Student: The target is Stage 0 sporulation protein A homolog, with the sequence: MFKIMIVEDDPKIKEIILENIKKWGFDGLCIYDFNEVLNVFVRYEPHLILMDINLPHFDGFYWCTKIREISKVPILFISSRNTNMDIIMAINIGGDDFIQKPFSLDVLIAKINALLRRTYSYTNIEPAVIEYNDVILNLKNSTLIYNKKTIELSKNEFKILNILMNNSGSVVSRNTIMRKLWEDENFIDDNTLTVNINRLRKKLSAIGLDNFIKTKKGQGYIII

The starting minibinder is: SPRRLTPEDRRDAYLFMSFFYEFFKKYGTREEFFDYMVERVMRYYGLSEDDARRAIEEFLRLQ

Computed backbone of the complex, before any changes:
């Protein structure tokens, strides 16, 4: 589980951010004593920092320089300012990206996911296929094979099925699915997820896989 | 009467100013660096404007 440290002095913005990142499956910690930013960083060991530039006493740029003395942790600056110099400064002093207030929560999540993917994606040996209960998902060409029948999947159908099959036996929340799709610049809303699930189920049924994806009402989807 | 930085604050201020001096050397001017630092050195270290300007001038002499 990725840990997000939130350095924001506005209590409303802080609460909204914390609630939203938890909804998307992150752990979160808000700073309440803005003299303790570095100490909390060392103790909490976050995977990403959301850093407001305008903070009491020491600003966010100051704290960025201090964190950069000891860490390469991704820092996403949050700013009410929008000069070209502020943006250039944020990136050049060691920040990784920048978002301006007021911001869309969806854009915030996109930037968080992009930084986490870029920073913590290892070069993995990706399996060429995923197999579960004789269902084979070909990861190289986005096809599904079952009972000698092959179907082609759309980009969204493939990604949804890949997520579910990698988590077979566990419920995957709708928000987790939407977040993972969004990481690949394939933003969808809740209604679009439902449409893609229904299309996927129809394709699966056509090759004999009735009820392969089950709905856990109020929780999400599962492959048993 | 002007107040000088403690040795600990001088070390911290030097490191902080060094980070931004390199930025403004590449993307700005010496005057922009100075203007950017004055308010921050005053606020972070509790210095008067005159004392902050003196501290920044001392930093610049060492460059």
């Amino acid at each position: 589980m990725f840990k997000i440290m939130i350095v924001e002095d506005d209590p409303k913005i802080k609460e909204i951010i914390l609630e939203n990142i938890k909804k998307w499956g992150f752990d979160g910690l808000c700073i309440y004593d803005f003299n303790e930013v570095l100490n909390v960083f060392v103790r909490y060991e976050p995977h990403l920092i959301l850093m407001d530039i305008n903070l009491p006493h020491f600003d966010g740029f100051y704290w960025c320089t201090k964190i950069r003395e000891i860490s390469k942790v991704p820092i996403l600056f949050i700013s009410s300012r929008n000069t070209n110099m502020d943006i250039i400064m944020a990136i050049n002093i060691g920040g990784d990206d920048f978002i301006q207030k007021p911001f869309s929560l969806d854009v915030l999540i996109a930037k968080i996911n992009a930084l986490l993917r870029r920073t913590y994606s290892y070069t993995n040996i990706e399996p060429a296929v995923i197999e579960y209960n004789d269902v084979i998902l070909n990861l190289k060409n986005s096809t599904l094979i079952y009972n000698k029948k092959t179907i082609e999947l759309s980009k969204n159908e493939f990604k949804i099925l890949n997520i579910l099959m990698n988590n077979s036996g566990s419920v995957v929340s709708r928000n987790t699915i939407m977040r993972k799709l969004w990481e690949d610049e394939n933003f969808i809303d809740d209604n679009t997820l439902t449409v893609n699930i229904n299309r996927l189920r129809k394709k699966l049924s056509a090759i004999g896989l009735d009820n392969f994806i089950k709905t856990k009402k109020g929780q999400g989807y599962i492959i048993i | 009467s002007p107040r000088r930085l403690t040795p600990e604050d001088r070390r911290d201020a030097y490191l902080f100013m060094s980070f931004f001096y390199e930025f403004f050397k590449k993307y700005g001017t010496r005057e922009e660096f100075f203007d950017y630092m004055v308010e921050r050195v005053m606020r972070y270290y509790g210095l008067s404007e005159d004392d902050a300007r003196r501290a920044i001038e001392e930093f610049l002499r060492l460059q």

All structures and effects on binding here are a model's predictions, presumably reasonable but not measured.

Binder D12 hydrogen-bonds to target Y62 and forms a salt bridge with target K66. Is binding preserved in the D12K variant?

Tutor: No, it's predicted to be reduced, so the start remains the template, the design we build on. The model cannot place the variant reliably. Lysine probably turns the attraction to target K66 into repulsion.

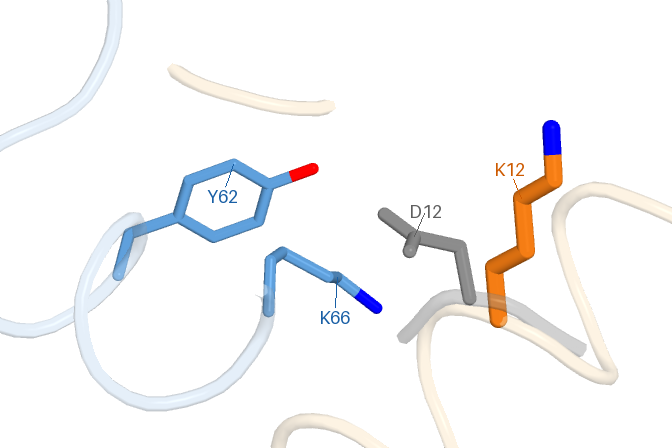
D12K beside target Y62 and K66, with the old side chain gray, the new one orange and target residues blue. The close-ups each come from a single predicted structure, whose polar contacts are dashed; a bond that most other predictions lack is treated as absent in the text.

Student: Binder Y36 rests against target M89, and binder R43 hydrogen-bonds to the backbone of target H57. Evaluate Y36L/R43E: better binder, worse binder, or equivalent?

Tutor: A worse binder, by prediction, with no dependable docking. Leucine may cover target M89 less well, or glutamate may repel target D59, but the two effects cannot be separated.

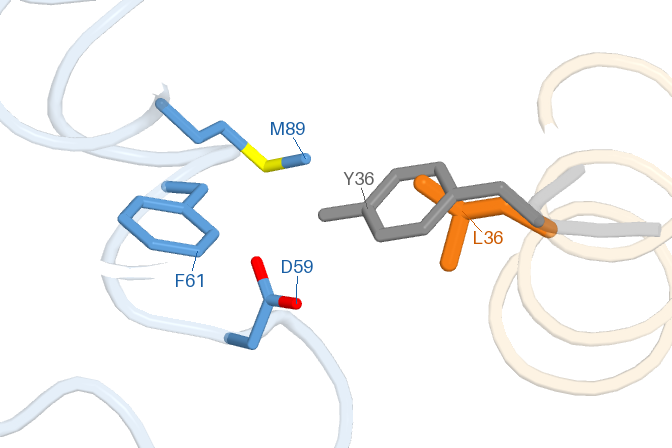
Y36L laid onto the template's pose, with target D59, F61 and M89.

Student: Binder Y44 lies against target H57, F58 and Y62 and hydrogen-bonds to target D59. How does Y44S affect the thermodynamic favourability of binding?

Tutor: It is expected to go down, and the binder's position becomes uncertain. Serine keeps a hydroxyl but is presumably too small to replace the ring against this target loop.

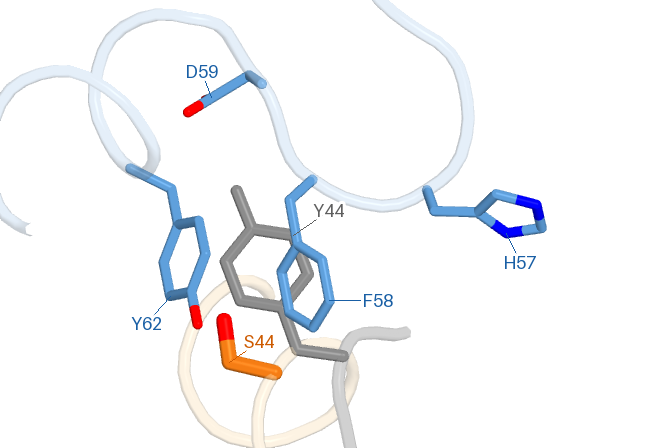
Y44S with target H57, F58, D59 and Y62.

Student: Binder F20 contacts target F61, M89 and I93, while binder R40 pairs with target D59. Is binding lower or higher after F20Y/R40Y?

Tutor: Lower, in the model, which finds no convincing arrangement. Pushing a hydroxyl into a hydrophobic patch could be costly, as could giving up the salt bridge.

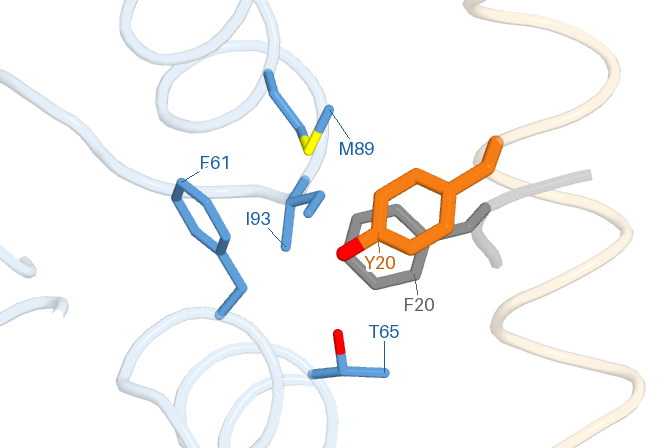
F20Y with target F61, T65, M89 and I93.

Student: Binder F19, in the first helix, touches target T65. How does F19K alter the interaction?

Tutor: The predicted interaction is greatly enhanced, and this variant becomes the template. K19 still touches target T65. Elsewhere, the backbone of binder R43 gains a hydrogen bond to target H57, and binder Y27 loses its bond to target N92. Lysine may suit this fairly polar spot because its stem can lie against threonine while its charge stays in water, though the contacts hardly explain so large a gain.

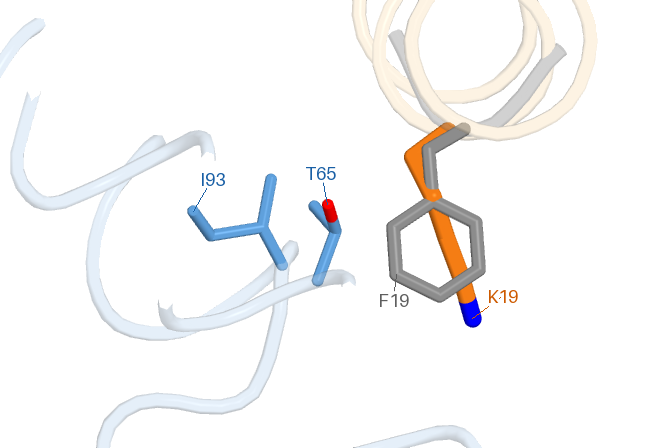
F19K with target T65 and I93.

Student: Binder D12 still engages target Y62 and K66, and binder Y44 engages target H57, F58, D59 and Y62. Is binding preserved in D12E/Y44H?

Tutor: No, it's predicted to be sharply reduced, and no trustworthy complex emerges. Glutamate keeps the charge but may overreach, while histidine is smaller and more polar than tyrosine. Either could be responsible.

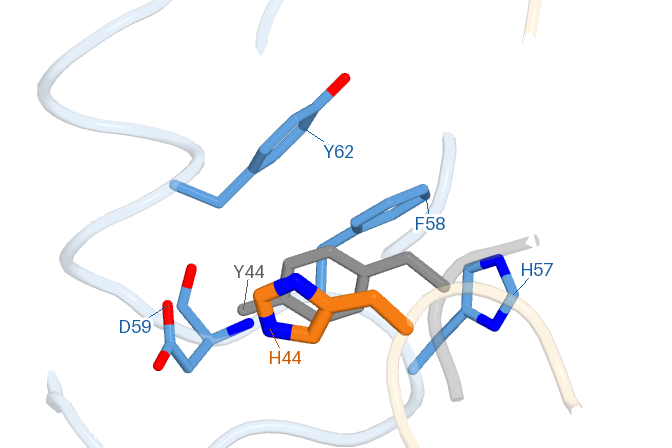
Y44H with target H57, F58, D59 and Y62.

Student: Binder F24 touches target M89, and binder Y44 sits on the target's H57 to D59 loop. Is F24W/Y44Q a better binder, a worse one, or equivalent?

Tutor: A far worse binder, as computed, with its placement unresolved. Losing the ring at binder position 44 is a plausible cause, given Y44S, although tryptophan may also crowd target M89.

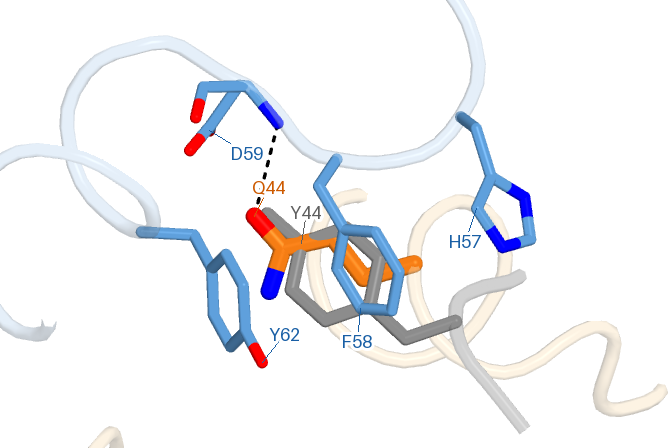
Y44Q with target H57, F58, D59 and Y62.

Student: Binder D12 bonds with target Y62 and K66, and binder R43 with target H57. What does D12L/R43A do to the favourability of binding?

Tutor: It goes down steeply in the prediction, which settles on no clear binding mode. Leucine is about the size of aspartate but cannot make its polar bonds, and alanine lacks arginine's hydrogen-bonding tip. Both losses may count.

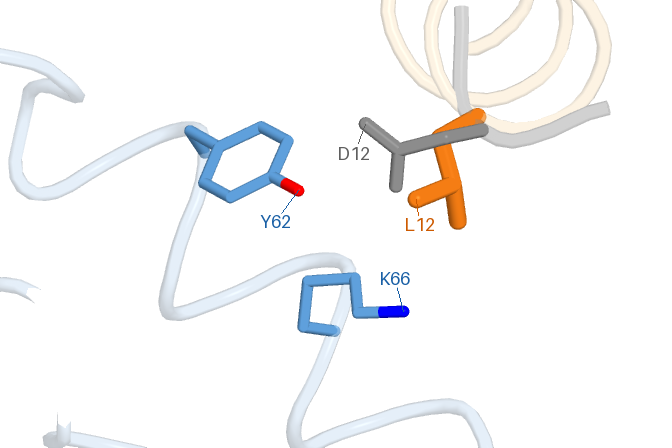
D12L with target Y62 and K66.

Student: Binder F23 spans target M85, I88, M89 and N92, and binder Y36 also meets that M89. Is binding lower or higher after F23L/Y36V?

Tutor: Lower, according to the model. Binder L23 loses target M85 but keeps the rest, and binder V36 still reaches target M89. Other contacts shift: binder F24 picks up target M85, and binder R43 pairs with target D59, while some backbone hydrogen bonds at the target loop disappear. The smaller side chains probably cover this hydrophobic target helix less fully than rings do.

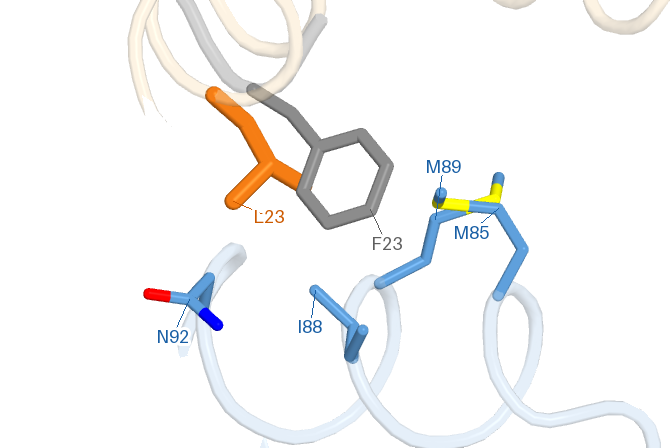
F23L with target M85, I88, M89 and N92.

Student: Binder D9 has no lasting contact with the target, while binder F20 meets target F61, M89 and I93. How does D9E/F20M alter the interaction?

Tutor: The modelled interaction is enhanced, and both edits join F19K in the template. Binder E9 also lacks a steady partner. Binder M20 keeps only target I93, but binder F16 now reaches target F61 and T65. Flexible methionine may let that neighbouring ring settle in, though neither edit is tested alone.

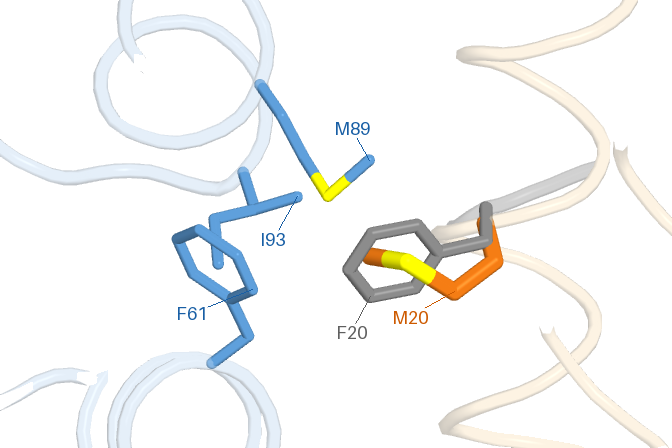
F20M with target F61, M89 and I93.

Student: Binder Y36 touches target M89. Binder Y44 lies against target H57, F58 and Y62 and hydrogen-bonds to target D59. Is binding preserved in Y36F/Y44F?

Tutor: Preserved and improved, by prediction, so the template takes both edits. The rings keep their packing partners, while the hydrogen bonds to target D59 go, as does the one from binder R43's backbone to target H57. The hydroxyls therefore seem dispensable, perhaps because removing them from water costs more than their bonds repay. The gain could come from either position.

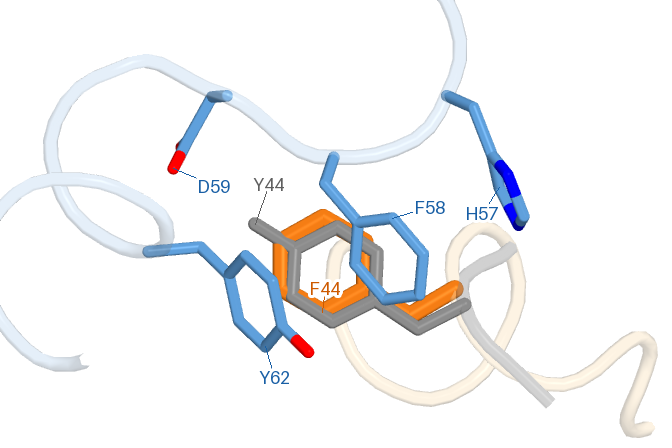
Y44F with target H57, F58, D59 and Y62.

Student: Binder D12 retains target Y62 and K66, and binder Y27 leans on target I88. Evaluate D12Y/Y27N: better, worse, or equivalent?

Tutor: A much worse binder is predicted, and its docking is doubtful. Tyrosine removes the charge facing target K66 and adds bulk, while asparagine offers target I88 little hydrophobic surface. Every replacement of binder D12 so far comes with a decline, which suggests that aspartate fits particularly well.

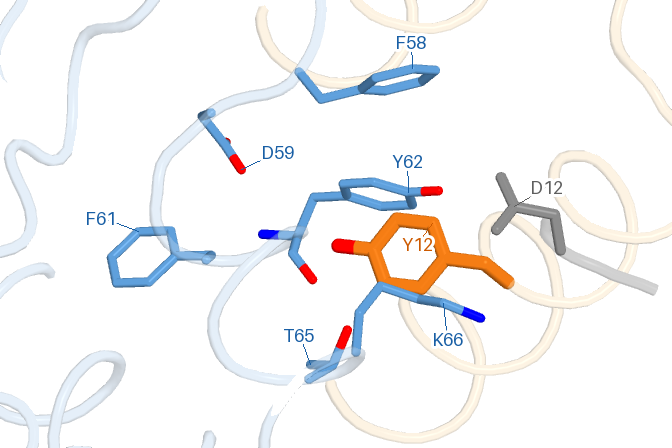
D12Y with nearby target residues, including F58, Y62 and K66.

Student: Binder F16 contacts target F61, Y62 and T65, and binder K19 shares that T65. How is the favourability of binding affected by F16W/K19N?

Tutor: It is computed to fall a long way. Binder W16 keeps target Y62 and T65 but loses F61, and binder N19 only grazes target T65. Tryptophan may be too large to seat properly, and asparagine too short to stand in for lysine.

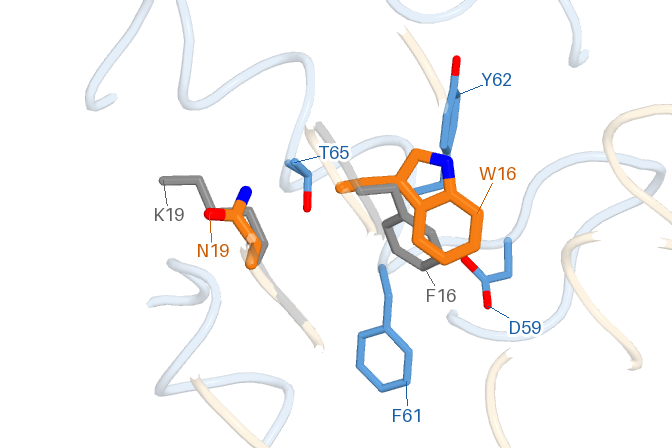
F16W/K19N with target D59, F61, Y62 and T65.

Student: Binder Y45 only brushes target F58 and Y62. Is binding lower or higher after Y45V?

Tutor: Much lower, in the prediction. Binder V45 makes no persistent target contact, and the changes spread. Binder D12 loses its hydrogen bond to target Y62, and binder L15 and M20 lose target E69 and I93, respectively. New contacts, such as binder R3 with target N35 and binder E9 with target F58, suggest a shifted pose. The tyrosine may brace the binder's helices, and valine is also a poorer helix former.

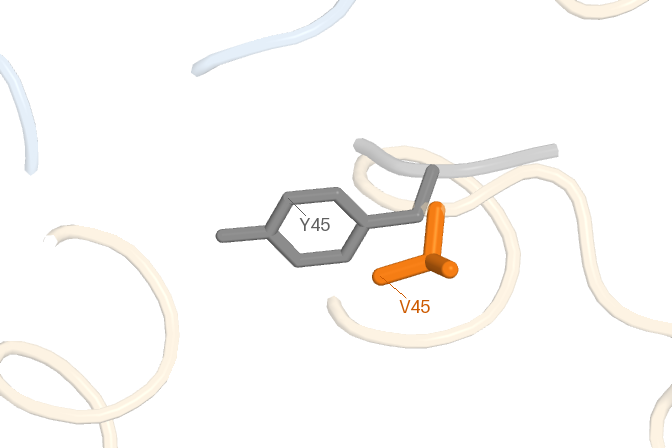
Y45V with the old binder laid onto the new pose and no target residue near enough to draw.

Student: Binder D35, in the second helix, has no regular partner on the target. How does D35E alter the interaction?

Tutor: It leaves the predicted interaction essentially unaltered, so the template keeps D35. Binder E35 likewise finds no steady partner, though binder F44 gains contact with target D59. Keeping the same charge away from the interface presumably changes little.

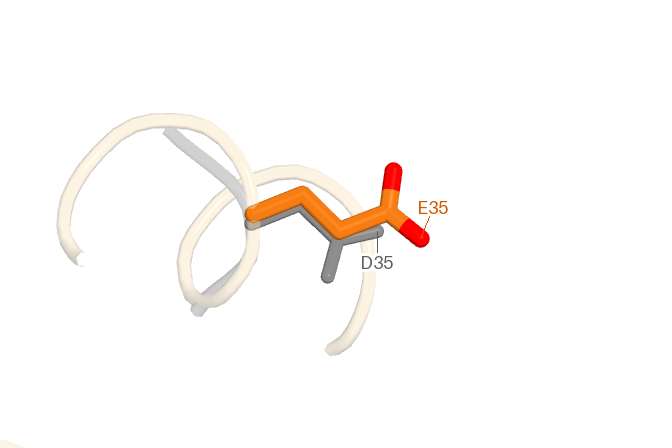
D35E, with no target residue near enough to draw.

Student: Which design ranks best overall?

Tutor: The one carrying D9E/F19K/F20M/Y36F/Y44F, which is predicted to bind far better than the start, with a confidently modelled interface. Its sequence is: SPRRLTPEERRDAYLFMSKMYEFFKKYGTREEFFDFMVERVMRFYGLSEDDARRAIEEFLRLQ

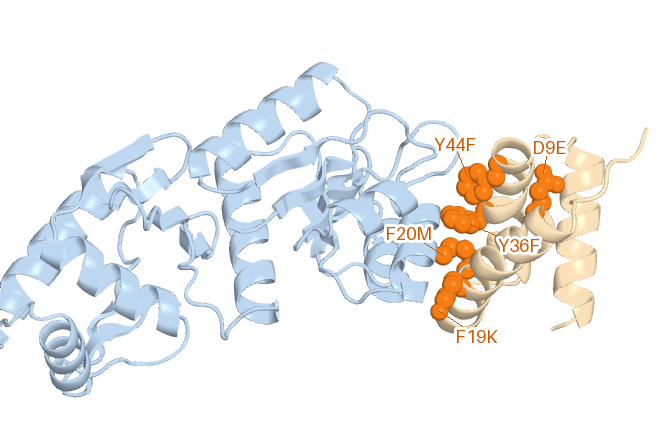
The final complex, with the target pale blue, the binder pale orange and side chains that differ from the start as orange spheres.

Student: What does this target want from a binder?

Tutor: The predictions favour broad hydrophobic cover of the target helix running through M85, I88, M89 and I93. The binder supplies it with rings at 23, 24, 27 and 36 and methionine at 20. They also favour phenylalanine at binder 16, against target F61, Y62 and T65, and at binder 44, against target H57, F58 and Y62. Binder Y45 seems worth keeping despite its light contact.

Among polar groups, they favour aspartate at binder 12, facing target Y62 and K66, and lysine over phenylalanine at binder 19. Binder R40 and R43 remain paired with target D59 and H57, although neither is edited alone.

The clearest things to avoid in the binder are charge reversal at 12 and small side chains at 44 or 45. Paired edits also argue, less firmly, against other replacements at 12, tryptophan at 16 or 24, and removing the rings at 23, 27 or 36.